# Side-chain preferences of a minibinder against a YCII-related domain

A proline sits in the middle of a helical patch on the YCII-related domain-containing protein from Bacillales, offering its nonpolar ring between an arginine and a histidine. A leucine and a threonine lie toward one end of the patch, and glutamates toward the other. The binder is a 66-residue miniprotein that meets this surface with its first two helices. All structures and binding changes described here are computational predictions, not experimental observations.

Target sequence: MAYFAAILEMQDESKNLTYRPHHLEYLEQLGKEGKVFAKGPFGDGSGGMVIYIADNVEKAKQLAENDPYVQEGVRKLDLREWKLQLVQA

Starting binder: GYSEEEWAEYEREALEMMRLYKEAVKNGEISPGSASGAAFRRSYEYYKRRMPPERFERIMRELLQQ

Initially, binder helix 1 covers target L17 and pairs with target R20, while helix 2 runs from target T18 across P21 and H22 to E25 and E28. Each mutant is made from, and compared with, the current lead, meaning the best design so far.

## The two contact helices

The combination of E13W, M60R and L64A is predicted to be highly unfavorable for binding. Binder E13 gives up its salt bridge to target R20, and no reliable complex emerges. Binder M60 and L64 in helix 3 have no stable target contacts, so their replacement may instead disturb the fold.

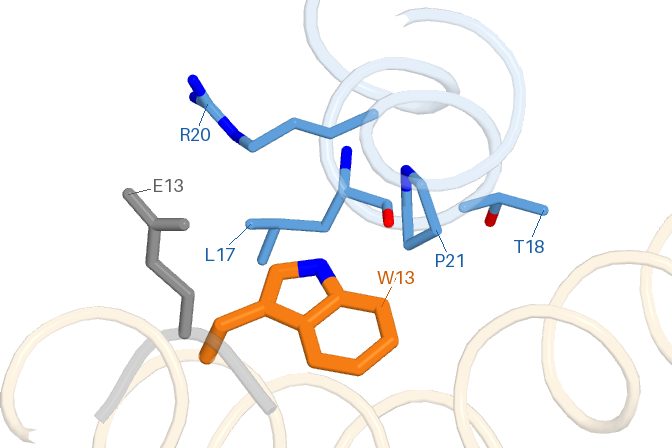
E13W overlaid on the earlier pose, with the old side chain in gray, the new one in orange, and target L17, T18, R20 and P21 in blue. The close-ups each come from a single predicted structure, whose polar contacts are dashed; only those that persist from model to model count as bonds in the text.

The model suggests that E13Q, F40R, S43T and R49L leave affinity far lower than before. The binder loses the charges that paired with target R20 and E25, and cannot be placed with confidence. Threonine may also crowd the spot where binder S43 hydrogen-bonds to target H22 and the T18 backbone.

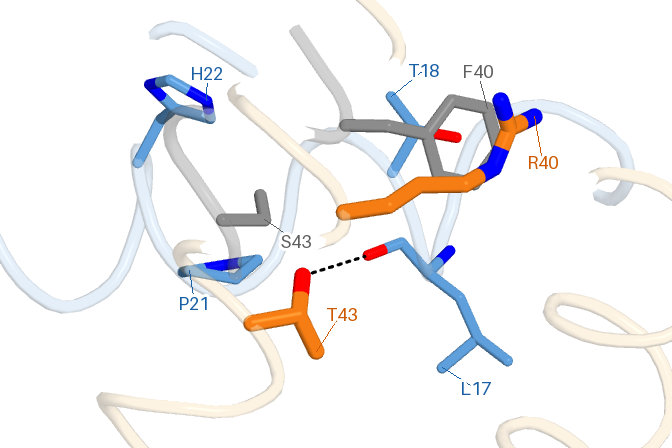
S43T and F40R beside target L17, T18, P21 and H22.

With E13D, M17T and Y46K, the binder is expected to bind much less strongly. Binder Y46 lies across target P21, L24 and E25 and hydrogen-bonds to E28, a role lysine probably fills poorly. The shorter helix 1 side chains may also fall short of target R20 and L17. No dependable pose results.

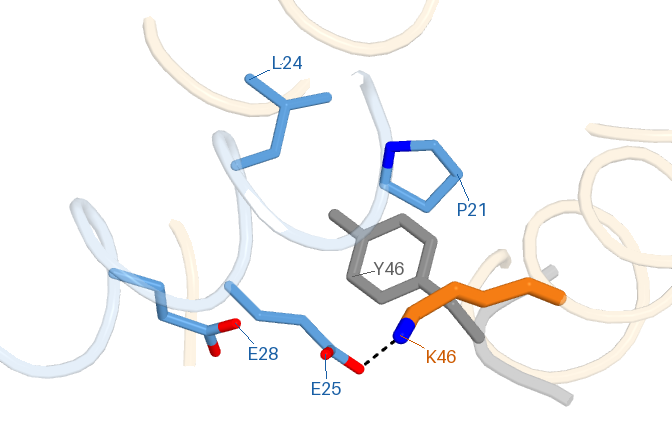
Y46K beside target P21, L24, E25 and E28.

Taken together, A24K, S31T and R42Y appear to favor binding in the model, and this mutant becomes the current lead. Binder Y42 rests against target H22 as arginine did, but trades the salt bridge to E25 for a hydrogen bond. Binder R50 now also pairs with E25, perhaps compensating, while binder Y46 loses its bond to E28. The other two substitutions make no persistent contact here, though they may still contribute.

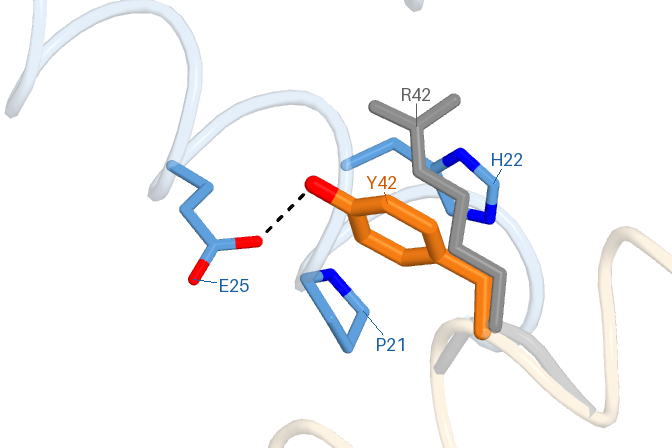
R42Y beside target P21, H22 and E25.

## Around target L17 and R20

The set Y10E, E13W, M17W and F40N is computed to be highly favorable, and is carried forward. Binder E10 takes over the salt bridge to target R20, W13 lies against L17 and R20, and W17 covers L17, which methionine only grazed. Binder N40 adds a hydrogen bond to target T18, where phenylalanine offered only packing. E13W also appeared in a losing mutant, so its value may depend on context, such as R20 having another acidic partner.

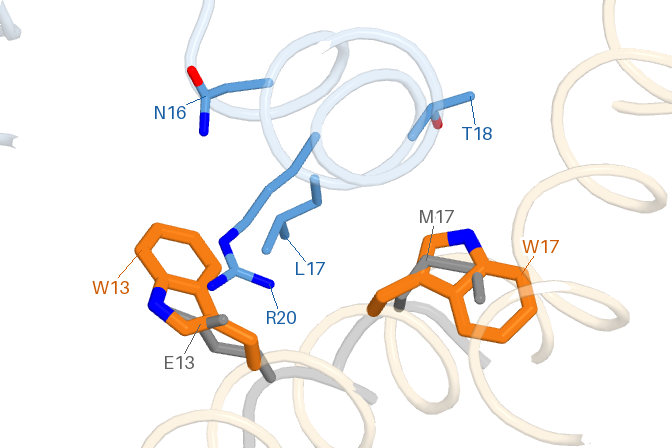
E13W and M17W beside target N16, L17, T18 and R20.

## Helix 2 over the proline and glutamates

The model suggests that Y47R and R50M lower affinity sharply. In the current lead, binder Y47 contacts target P21 and hydrogen-bonds to R20, while binder R50 pairs with E25 and E28. The mutant has no convincing pose, plausibly because it puts a positive charge near R20 and removes one from the glutamates.

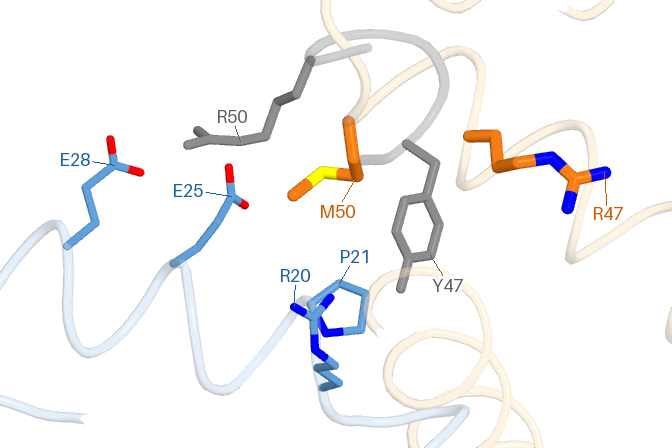
Y47R and R50M overlaid on the earlier pose, with target R20, P21, E25 and E28.

If the binder carries Y42T and R49K, it is predicted to bind far more weakly, and its placement becomes uncertain. Threonine is probably too short to span target P21, H22 and E25 as tyrosine does. Lysine keeps the charge that pairs with E25, but has less reach than arginine.

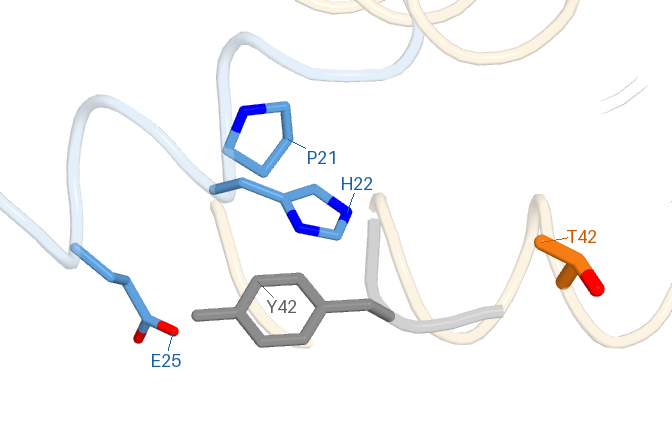
Y42T overlaid on the earlier pose, with target P21, H22 and E25.

As a group, Y42M, S43V, Y46L and Y47S appear to disfavor modelled binding strongly. Each replaced residue touches target P21, and no clear binding mode survives. Aromatic rings pack well against proline, so their loss is a likely cause, although valine also lacks the hydroxyl that bonds to the target T18 backbone.

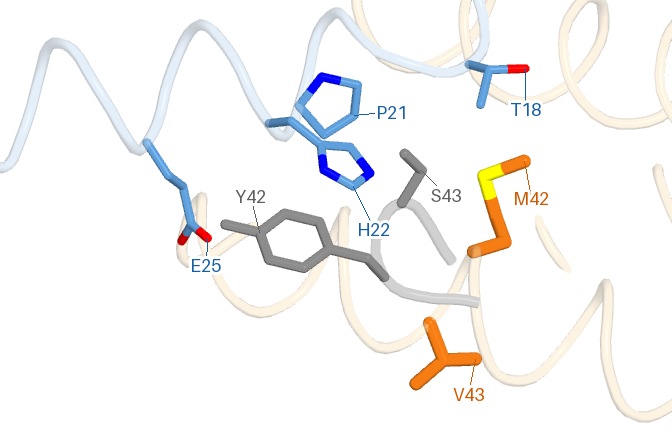
S43V and Y42M overlaid on the earlier pose, with target T18, P21, H22 and E25.

Pairing W13Y with Y42L is predicted to be very unfavorable. Tyrosine offers target L17 and R20 less surface than tryptophan, and leucine cannot hydrogen-bond to target E25. Without a trustworthy structure, either explanation remains tentative.

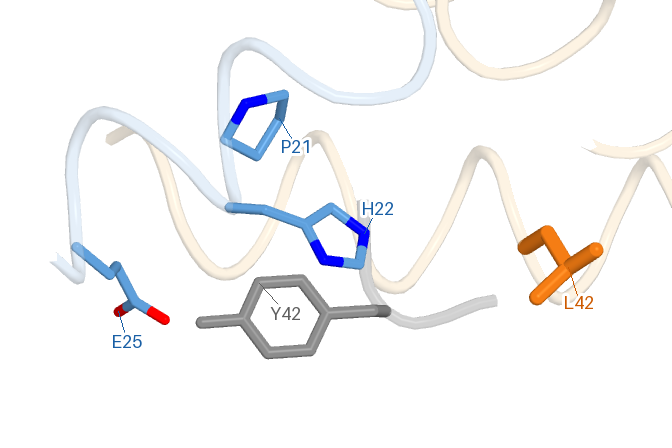
Y42L overlaid on the earlier pose, with target P21, H22 and E25.

According to the model, E10W, W17Y, Y42R and R49N leave affinity much lower, with no settled pose. The salt bridges from binder E10 to target R20 and from binder R49 to target E25 are no longer possible. Arginine at binder position 42 was accommodated in the starting design, so it is unlikely to be the whole cause.

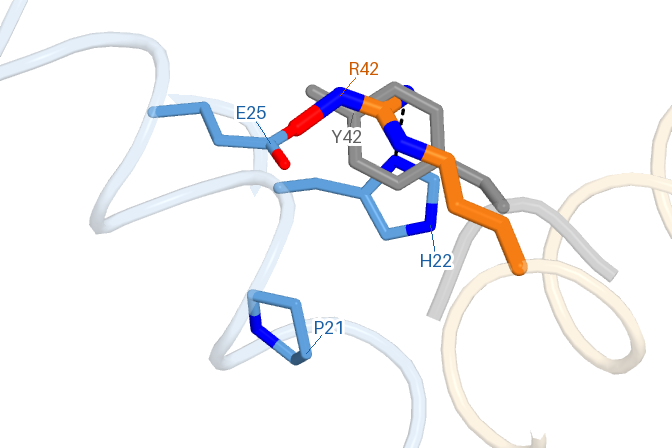
Y42R beside target P21, H22 and E25.

## From target S14 to E28

With W13E, E16K, K24S and S43W, the binder is expected to bind far less strongly, and it docks unreliably. In the current lead, binder W13 and E16 both touch target L17, and binder K24 now hydrogen-bonds to target S14. Besides altering these, the mutant puts a bulky ring where serine closely approaches the target backbone, which probably causes a clash.

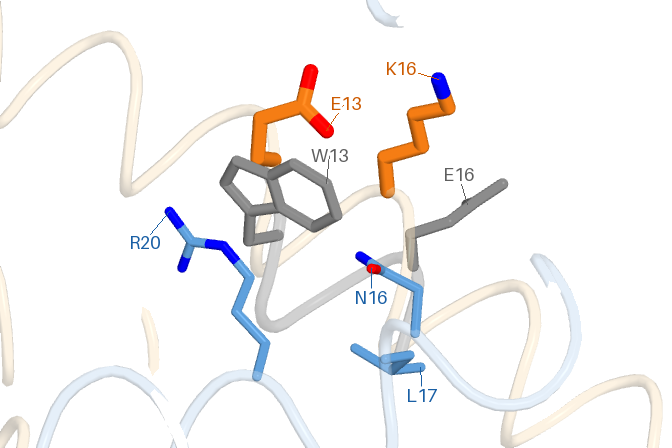
W13E and E16K beside target N16, L17 and R20.

Taken together, N40T, Y42K and R50K appear to disfavor predicted binding heavily. Binder T40 no longer holds target T18, K42 retains only H22, and K50 pairs with E28 but not E25. New contacts elsewhere, including a salt bridge from binder R49 to target E28, evidently do not compensate.

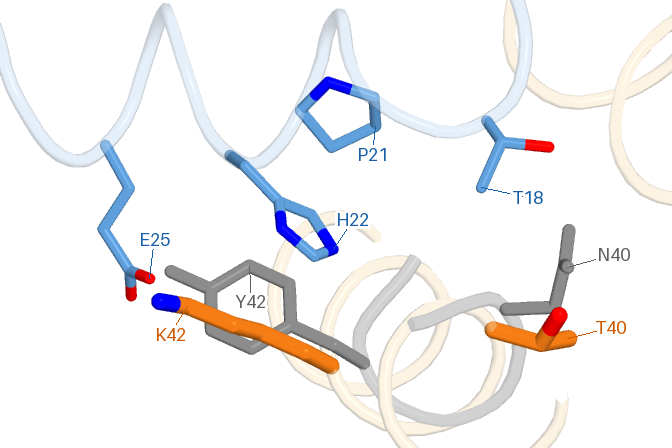
Y42K and N40T beside target T18, P21, H22 and E25.

The set W17M, S36E and R49N is favorable for computed binding and gives the new current lead. Binder M17 still contacts target L17, E36 has no lasting partner, and N49 gives up the salt bridge to target E25. Elsewhere, binder S43 regains its hydrogen bond to target H22 and Y46 its contact with L24, while Y42 leaves P21. These mixed changes do not clearly explain the gain.

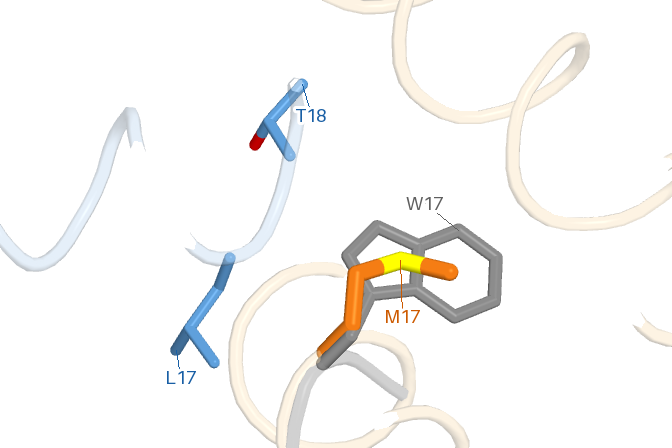
W17M beside target L17 and T18.

The model suggests that E16K, L20V and Y46E reduce affinity greatly, leaving the complex unresolved. Glutamate replaces a ring lying on target P21, L24 and E25, and is probably repelled by that acidic region. Valine may also be too short to reach target S14 and L17 as binder L20 does.

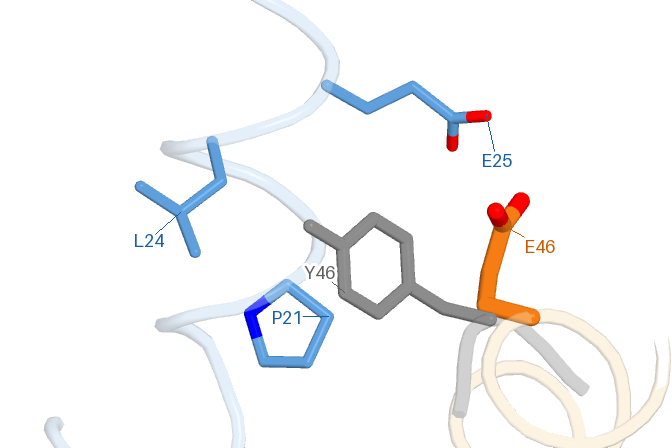
Y46E overlaid on the earlier pose, with target P21, L24 and E25.

If W13D, E16I and Y47N are introduced, binding is predicted to be much weaker, and no credible arrangement is found. Small polar groups replace the rings that cover target L17, R20 and P21. Isoleucine might suit L17, but any benefit is hidden in this combination.

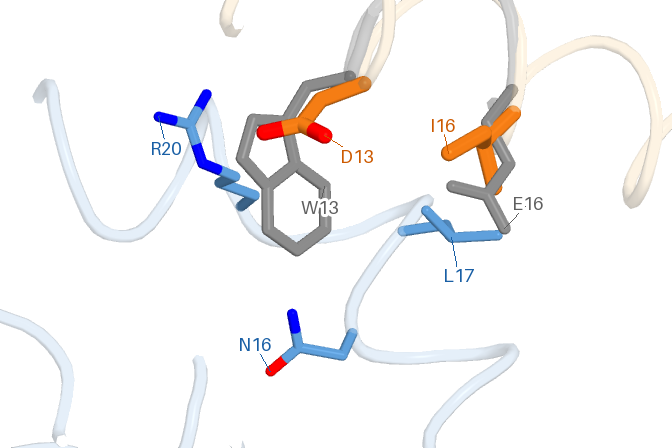
W13D and E16I overlaid on the earlier pose, with target N16, L17 and R20.

## Around target E25

As a pair, E23R and N49R appear to favor binding in the model, and both enter the current lead. Binder R49 restores the salt bridge to target E25, whereas R23 has no consistent target contact. The bridge is the likelier explanation, although neither substitution is tested alone.

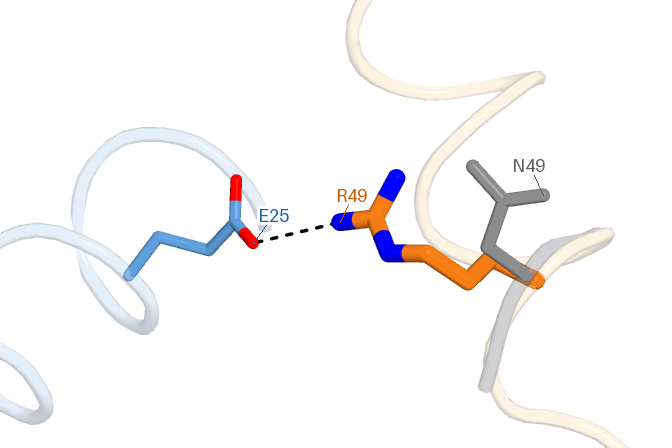
N49R beside target E25.

Combining E16Q, Y42K and R50K is predicted to be unfavorable. Binder Q16 still touches target L17, but K42 and K50 both lose target E25, keeping H22 and E28 respectively. Binder Y47 also loses its hydrogen bond to target R20, while Y46 gains one to E28. As before, these lysines seem to be poor partners for E25 despite their charge.

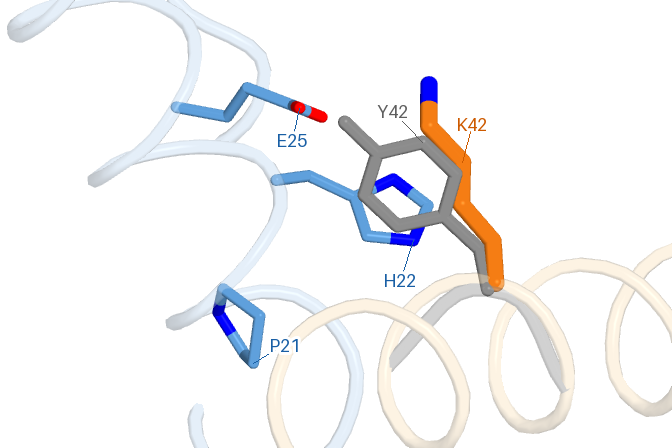
Y42K beside target P21, H22 and E25.

The model suggests that Y42P and R49Y leave affinity far below that of the current lead, with no well-defined pose. Proline removes the ring lying on target H22 and E25 and probably distorts helix 2. Tyrosine at binder position 49 cannot form a salt bridge to E25.

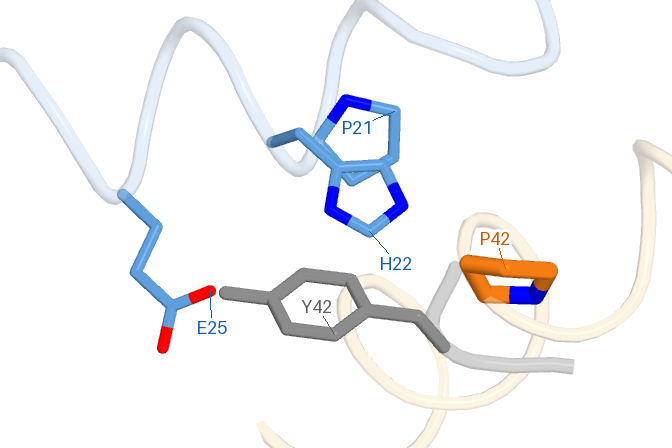
Y42P beside target P21, H22 and E25.

## The interface as a whole

The best design is the mutant that introduced E23R and N49R, and it is predicted to bind far better than the starting binder. It carries Y10E, E13W, E23R, A24K, S31T, S36E, F40N and R42Y, with M17 and R49 back in place.

Final binder: GYSEEEWAEEERWALEMMRLYKRKVKNGEITPGSAEGAANRYSYEYYKRRMPPERFERIMRELLQQ

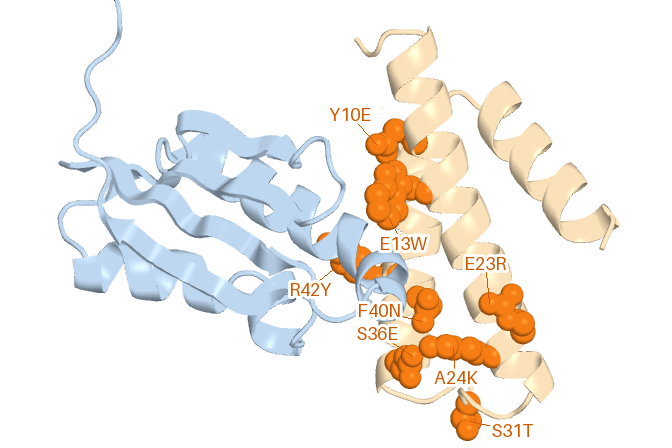
The final complex, with the target in pale blue, the binder in pale orange, and side chains that differ from the start as orange spheres.

On binder helix 1, the predictions favor an acid at position 10 for target R20 and a tryptophan at 13 spanning R20 and L17. Binder E16, M17 and L20 complete the cover of target L17.

On helix 2, they favor small or polar residues near the target's T18, Y19 and H22. Binder A39 sits against Y19, N40 hydrogen-bonds to T18, and S43 bonds to H22 and the T18 backbone. Tyrosines are preferred at binder position 42, against target H22 and E25, and at 46 and 47, around target P21. Arginines at binder positions 49 and 50 pair with target E25, the latter also with E28.

The predictions argue against enlarging binder S43, replacing these tyrosines with nonaromatic residues, exchanging binder R50 for lysine, or placing like charges opposite target R20 or the glutamates. Because every mutant combines substitutions, each of these preferences is an inference from the series as a whole.